The starting design was a nanobody modelled against a TyeA family type III secretion gatekeeper subunit from Spartinivicinus, possibly a single domain of that protein. Residues are numbered sequentially along each chain, not by an antibody scheme.

Target sequence: MYNKEQFFKDLLVLQDKSWVRANDIDNFVNALNLKDAEEVIGFLQQFKQLVREIPVEAFNDMDHRFNLLEAIQEALDIAIEKEEDELQ

Starting nanobody: QVQLVESGGGLVQAEGSLRLSCLVSGDYSGVIAMGWYRQAPGKQREFVARITMDGSIKYADSVRGRFTISKDNSKKTLYLQMGSLQPEDTAVYYCRLRAPFSYWGQGTQVTVSS

The predicted pose of the binder on its target:
Amino acid sequence: MYNKEQFFKDLLVLQDKSWVRANDIDNFVNALNLKDAEEVIGFLQQFKQLVREIPVEAFNDMDHRFNLLEAIQEALDIAIEKEEDELQ
Amino acid sequence: QVQLVESGGGLVQAEGSLRLSCLVSGDYSGVIAMGWYRQAPGKQREFVARITMDGSIKYADSVRGRFTISKDNSKKTLYLQMGSLQPEDTAVYYCRLRAPFSYWGQGTQVTVSS
């Protein structure tokens, strides 16, 4: 079960990076051992929403929050397009 | 409870046209995308087209230029306008709503005769 305590632990790990990329998000998600693309995409959307709900003051800086949200969105878009391409 | 109901399928001659509709009902939120998929007998379900909440559209290579996806948010309906139909387009067509997990319709049969 993905809960608030685990969310903040994961957020801290990602904040250790000066710049988060979609590949960093993919590595994080892969470590969760989710079953399929459906669960990966659903999780990424939920994680994005949780990050959006965090006050800016809880981040190292404003650029980091923006960077993280962009990286999550890119990972989400890639995951969706990968499934679509595999079903062509 | 979310339901997707496809309609508009049928038998049509090659080079003909059909318009598919997908009516979405029930309570849902967090929409990422809506799309169309199809499955011919003995084949894996394949991607046809999708439209994201932001309006970004993607088509499978096999249908680009012939099919047009669109939506009408006020009617909660997704459309697929299919033109220049060929026998290889014969399949059951499925509507998909990602919100954020997937909901699927039961499908509508499209049969294209030569």

The nanobody lay against a largely helical, acidic surface. Its framework residues Y37, Q44 and F47 packed on target L87, while its A60 and D61 met target Q88. CDR2 formed salt bridges with target E81, E84 and D85, and CDR3 with target E38 and E83. Binder I32 and P100 rested on target Q45.

Every structure here, and every gain or loss, is a computational estimate rather than a measurement. All mutations were in the binder, and each trial was compared with the current lead, initially the starting design.

## Trial 1

In K58R/R98L/S102E, binder K58 had paired with target E84 and D85, R98 with target E38 and E83, and S102 had hydrogen-bonded to target E38. The set likely disfavored complex formation. No reliable pose emerged. A glutamate beside target E38 may have been repelled, particularly with a neighboring positive charge removed.

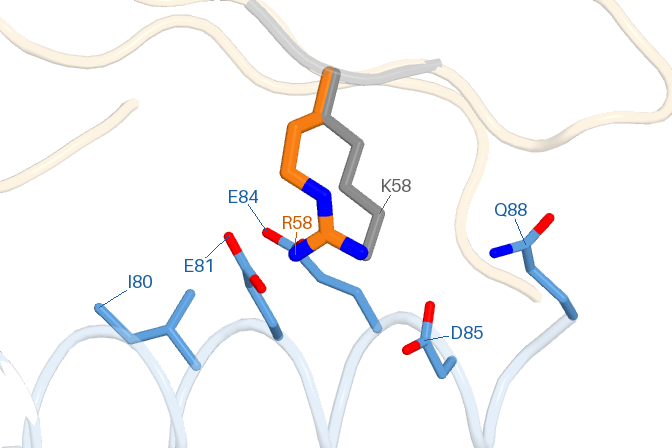
K58R overlaid on the lead's pose near target E81, E84 and D85, with the old side chain gray, the new one orange and target residues blue. Dashes in these pictures mark polar contacts in a single prediction; the text goes by what most predictions agree on, which may be fewer bonds.

## Trial 2

R50K/R96H/R98G replaced three binder arginines: R50 had bridged target E81 and E84, and the other two target E38 and E83. On the target, this was a probable large impairment. The binder could not be placed with confidence. Lysine keeps the charge with fewer hydrogen-bond donors, and histidine and glycine are shorter and mostly or wholly neutral, so pairing with the acids plausibly suffered.

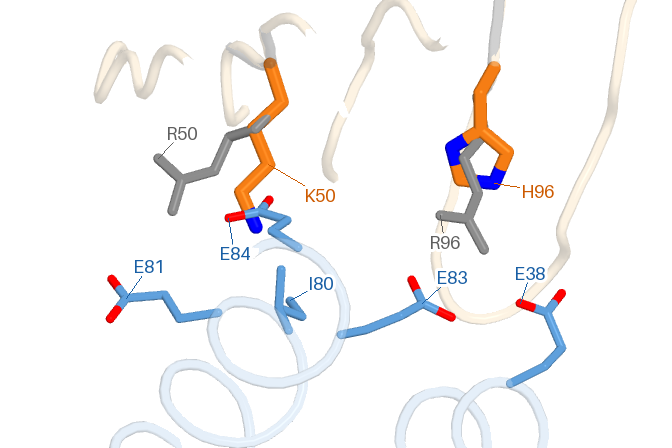
R50K and R96H overlaid on the lead's pose near target E38, E81, E83 and E84.

## Trial 3

Before D54S/F101Y/S102I, binder D54 had no steady contact, F101 lay against target E38 and G42, and S102 hydrogen-bonded to target E38. With these mutations, the binder was predicted to bind much less avidly. Its position became uncertain. Isoleucine lacks serine's hydroxyl, which offers one explanation, though the other mutations could also have contributed.

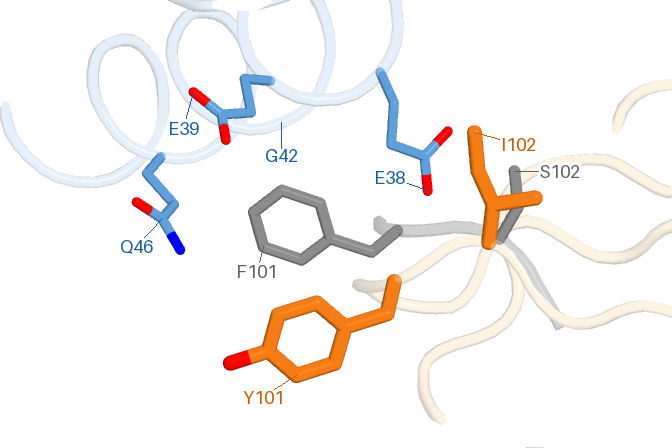
F101Y and S102I overlaid on the lead's pose near target E38 and G42.

## Trial 4

I32L/R50N/S102Y altered the binder's packing on target Q45, its salt bridges to target E81 and E84, and its hydrogen bonds to target E38, respectively. The combination likely disfavored complex formation strongly. No dependable pose was found. Neutral asparagine cannot form a salt bridge, and tyrosine may have been too bulky for serine's place.

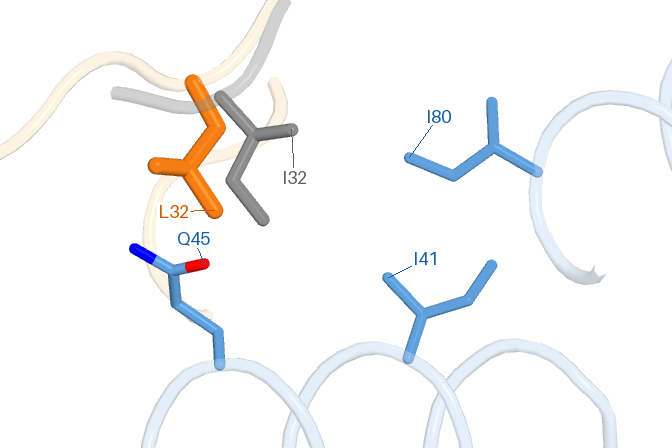
I32L overlaid on the lead's pose near target I41, Q45 and I80.

## Trial 5

R50N/R96L/R98Y removed the binder arginines that had paired with target E38, E81, E83 and E84. The probable result was severe impairment, and the model settled on no clear arrangement. Losing so much positive charge at once presumably left this acidic surface poorly complemented.

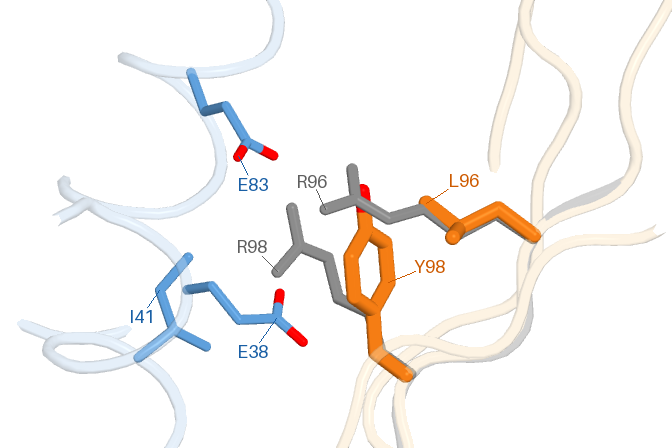
R96L and R98Y overlaid on the lead's pose near target E38, I41 and E83.

## Trial 6

R96S/R98F/S102E changed three binder residues that had all contacted target E38, with both arginines also reaching target E83. This variant was expected to bind far less avidly. It had no trustworthy pose. CDR3 had lost two positive charges and gained a negative one, a likely mismatch for the target's glutamates.

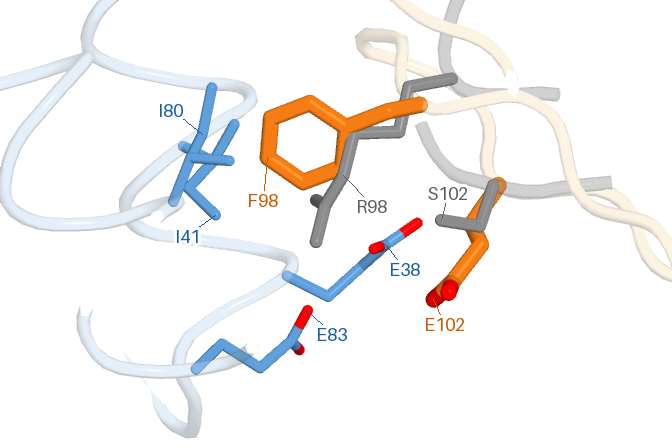
R98F and S102E overlaid on the lead's pose near target E38 and E83.

## Trial 7

In R50Y/R98F/F101Y, binder R50 had bridged target E81 and E84, R98 had bridged target E38 and E83, and F101 had packed on target E38 and G42. Complex formation was likely much less favorable. The binding geometry was unresolved. Aromatic rings offer surface for packing but probably could not replace the charge pairing on target E84 and its neighbors.

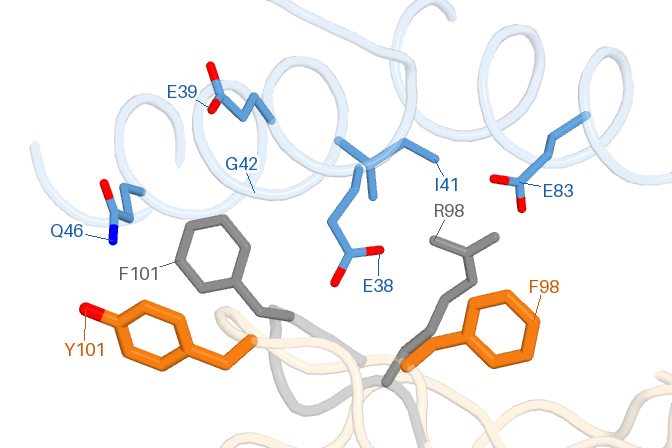
R98F and F101Y overlaid on the lead's pose near target E38, G42 and E83.

## Trial 8

R50H/K58M/P100A changed the two binder residues sharing target E84, plus the proline resting on target Q45. The prediction was a large impairment, with no convincing pose. Methionine has roughly lysine's length without its charge, and histidine is mostly neutral, so target E81, E84 and D85 probably lost their partners.

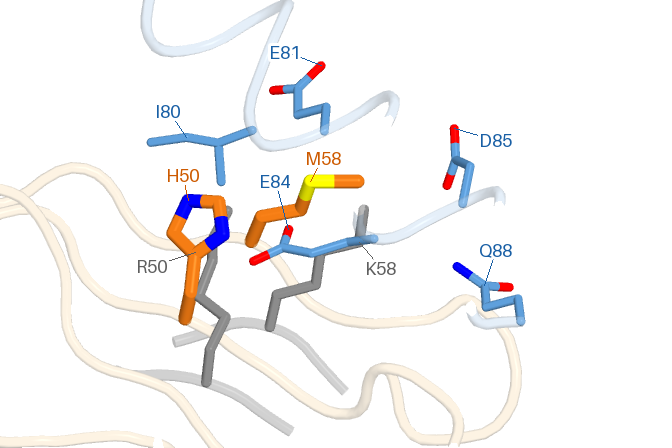
R50H and K58M near target E81, E84 and D85.

## Trial 9

Before T52L/K58R/P100L, binder T52 had no steady contact, K58 paired with target E84 and D85, and P100 touched target Q45. With this set, the binder was predicted to bind the target more avidly, and all three mutations entered the current lead.

Binder L52 now packed on target I80. R58 kept both salt bridges and also packed on target E81 and hydrogen-bonded to its backbone. Binder L100 lay on target G42, which F101 left along with target E38, and binder G30 gained a backbone hydrogen bond to target Q45. New hydrophobic contact and arginine's extra donors plausibly helped. K58R had also been in trial 1, a reminder that a group's outcome is no verdict on each member.

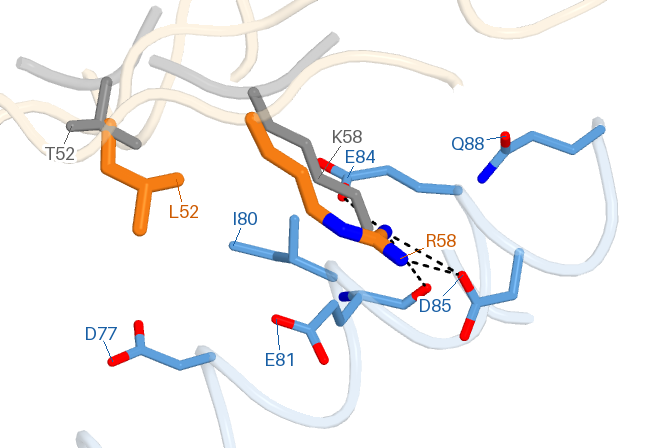
T52L and K58R near target I80, E81, E84 and D85.

## Trial 10

In G30D/R98L/S102T, binder G30 had bonded through its backbone to target Q45, R98 had bridged target E38 and E83 while touching target I41, and S102 had bonded to target E38. The set likely favored complex formation and was carried forward.

Binder D30 formed a salt bridge with target R52, L98 packed on target I41 and I80, and T102 hydrogen-bonded to target Q45. Binder A99 and L100 gained target Q45 and Q49, respectively. Meanwhile binder I32 lost target Q45, R58 its packing on target E81, and R96 its bridge to target E38. CDR3 seemed to have shifted away from E38. Arginine at 98 was thus dispensable here, perhaps because leucine suited the two target isoleucines.

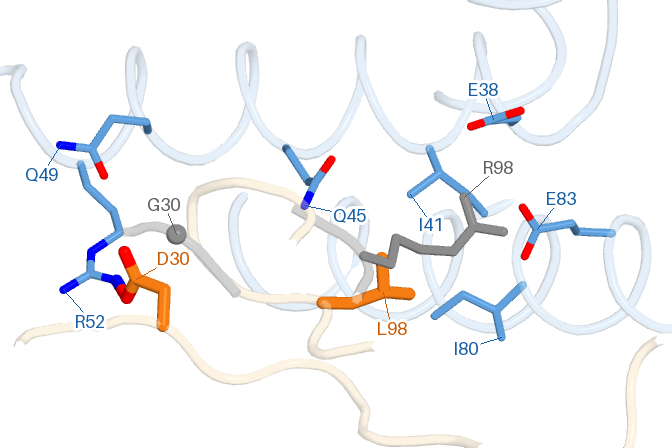
G30D and R98L near target I41, R52 and I80.

## Trial 11

I32T/R50V/T102V changed binder residues that had packed on target L76, bridged target E81 and E84, and hydrogen-bonded to target Q45, respectively. This was a probable large impairment, and no firm pose remained. Valine supplies neither arginine's charge nor threonine's hydroxyl, so polar contacts were presumably lost in two places.

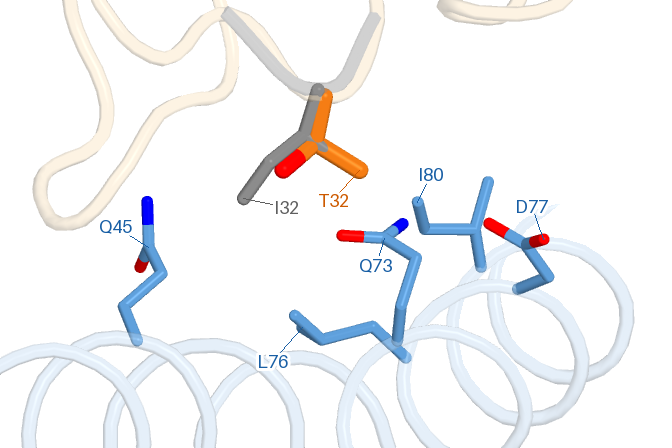
I32T overlaid on the lead's pose near target Q45, L76 and I80.

## Trial 12

Before D30E/L52E/T102G, binder D30 paired with target R52, L52 packed on target I80, and T102 bonded to target Q45. The variant was predicted to bind much less avidly. Its placement was unreliable. D30E conserved the charge, but L52E put an acid against a hydrophobic residue surrounded by acids, and T102G removed a hydroxyl. Either could explain the loss.

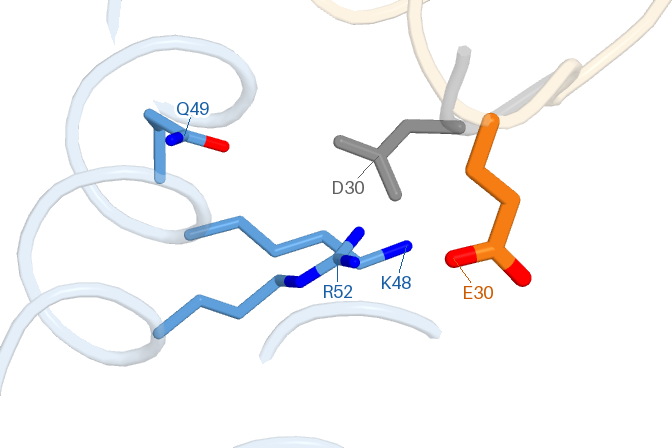
D30E overlaid on the lead's pose near target K48, Q49 and R52.

## Trial 13

In D30W/R58K/L100D, binder D30 had paired with target R52, R58 had engaged target E84, D85 and the E81 backbone, and L100 had packed on target Q49. The set likely disfavored complex formation.

Binder W30 packed on target R52 without a salt bridge, and D100 only grazed target Q45 and Q49. Binder K58 bridged target E81, E84 and D85 but lacked the backbone bond. Binder L52 also lost target I80, and L98 lost target I41. Thinner packing and the missing charge pair at target R52 probably outweighed lysine's added bridge.

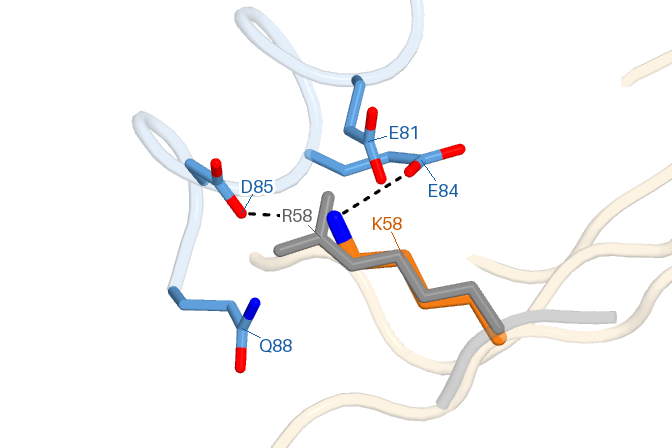
R58K near target E81, E84 and D85.

## Trial 14

Before D54T/A99N/F101G, binder D54 had no steady contact, A99 bonded through its backbone to target Q45, and F101 only brushed that residue. On the target, the set was a probable improvement, and it became the current lead.

Binder T54 still had no steady partner, N99 kept the backbone bond, and G101 added another to target Q45. Binder L100 gained packing on target K48 and R52, while L98 lost target I41. Exchanging a little-used ring for flexible glycine may have let the loop settle closer, although no mutation was tested alone.

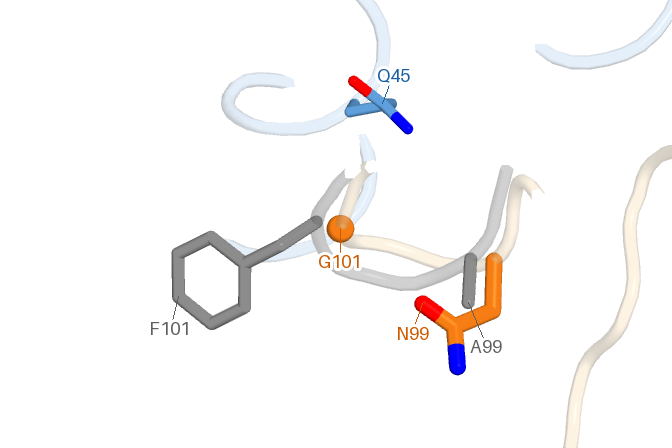
A99N and F101G beside target Q45.

## Trial 15

In L52I/R58S/G101K, binder L52 had packed on target D77 and I80, R58 had held target E81, E84 and D85, and G101 had bonded to target Q45. With these mutations, predicted binding was far weaker. No credible pose was obtained. Serine lacks arginine's reach and charge, and lysine may have disturbed the loop shape that glycine allowed.

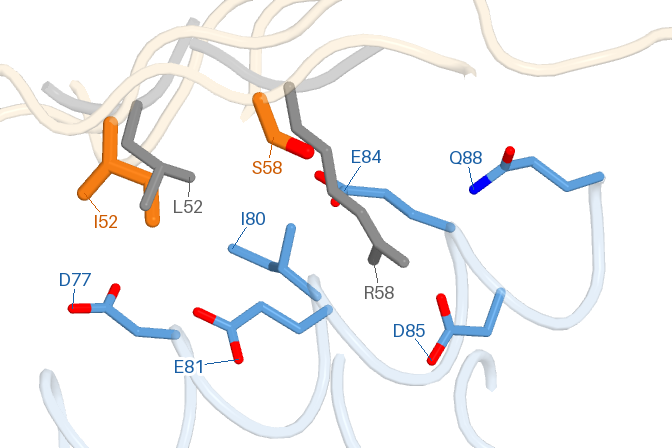
L52I and R58S near target D77, I80, E84 and D85.

## Trial 16

Before I32L/R58N/N99T, binder I32 lightly touched target Q73, L76, D77 and I80, R58 engaged target E81, E84 and D85, and N99's backbone bonded to target Q45. The set likely disfavored complex formation heavily, and it left the pose in doubt. Losing the salt bridges at binder position 58 was the most evident chemical cost.

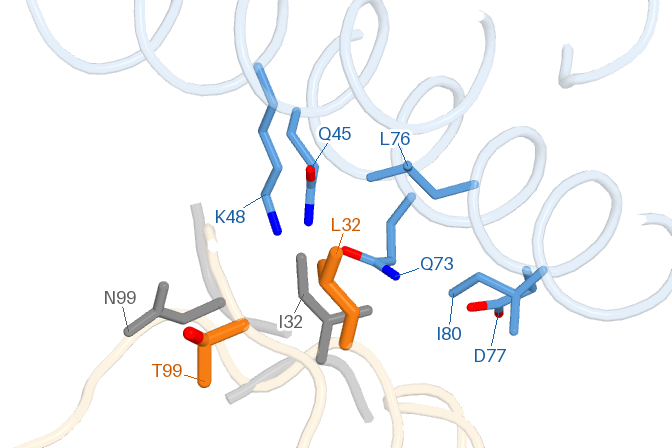
I32L and N99T near target Q45, L76 and I80.

## Trial 17

Y28T/R58N/N99G changed binder Y28, which had no steady contact, along with R58 on target E81, E84 and D85 and N99 on target Q45. Again the prediction was a large impairment without a secure pose. R58N was shared with the previous trial, strengthening the case for a positive charge there without proving it.

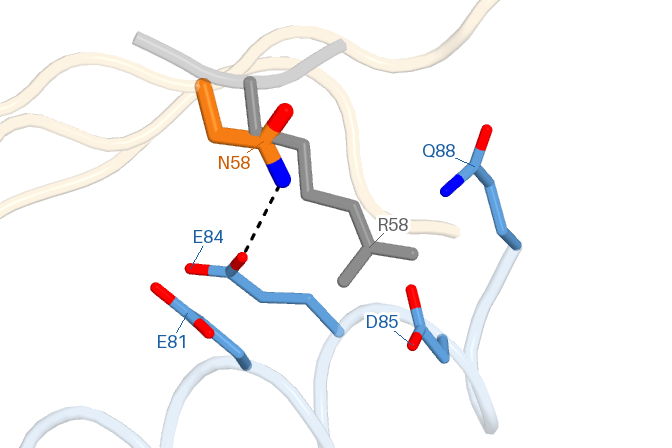
R58N near target E81, E84 and D85.

## Trial 18

In I32T/A33V/R96H, binder I32 had skimmed target Q73, L76, D77 and I80, A33 had grazed target I80, and R96 had bridged target E83. The variant was expected to bind much less avidly. It could not be positioned reliably. Histidine probably failed to maintain the salt bridge, though the CDR1 mutations might also have upset the binder's own packing.

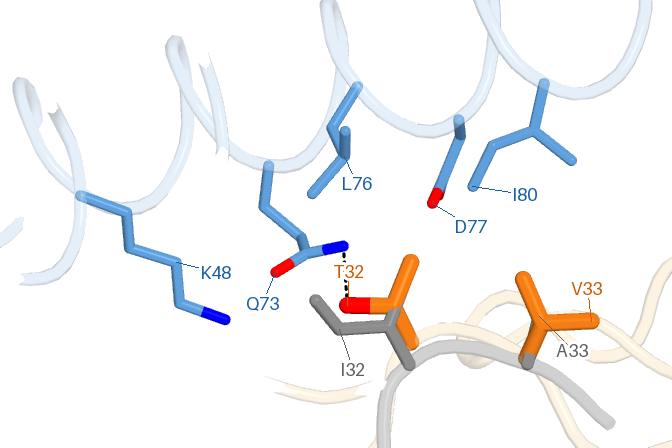
I32T and A33V near target L76, D77 and I80.

## Trial 19

Before T54S/G101D/T102I, binder T54 had no steady contact, while G101 and T102 both hydrogen-bonded to target Q45. The set likely disfavored complex formation strongly.

Binder S54 and D101 had no steady partners, and I102 packed on target E38. Binder L100 lost target K48 and R52. Binder I32 gained packing on target Q45 and L76, and L98 regained target I41, but these contacts apparently could not make up for the lost hydrogen bonds and L100 packing.

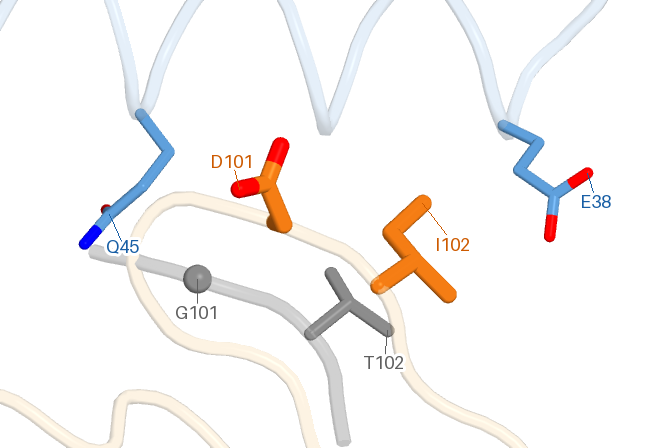
G101D and T102I near target E38 and Q45.

## The final design

The best design overall came from trial 14 and carried G30D/T52L/D54T/K58R/R98L/A99N/P100L/F101G/S102T. It was predicted to be far better than the start, with a confidently modelled interface.

Final nanobody: QVQLVESGGGLVQAEGSLRLSCLVSGDYSDVIAMGWYRQAPGKQREFVARILMTGSIRYADSVRGRFTISKDNSKKTLYLQMGSLQPEDTAVYYCRLLNLGTYWGQGTQVTVSS

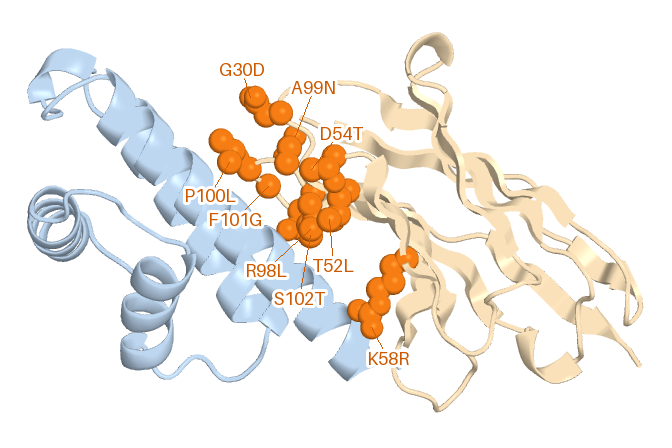
The final complex, with the target pale blue, the binder pale orange and side chains that differ from the start as orange spheres.

## What the predictions favor

Because mutations came in groups, these preferences are inferences. On the target's acidic patch, the predictions favored long, positive binder side chains: R50 on target E84, R58 on target E84 and D85, and R96 on target E83. Every variant that replaced R50 or R96, or neutralized position 58, fared far worse.

Between the charges, they favored leucine, with binder L52 and L98 on target I80, and L100 along target K48, Q49 and R52. Binder D30 supplied an acid for target R52. Around target Q45, they favored backbone hydrogen bonds from binder N99 and G101, and a small hydroxyl side chain at 102.

The framework remained unmutated and part of the interface. Binder Y37 and F47 covered target L87, A60 and D61 met target Q88, and binder R45 paired with target E38 in the final model.

The predictions argued against stripping positive charge from binder positions 50, 58 and 96, putting acids at 52 or 100 to 102, and giving up the hydroxyl at 102.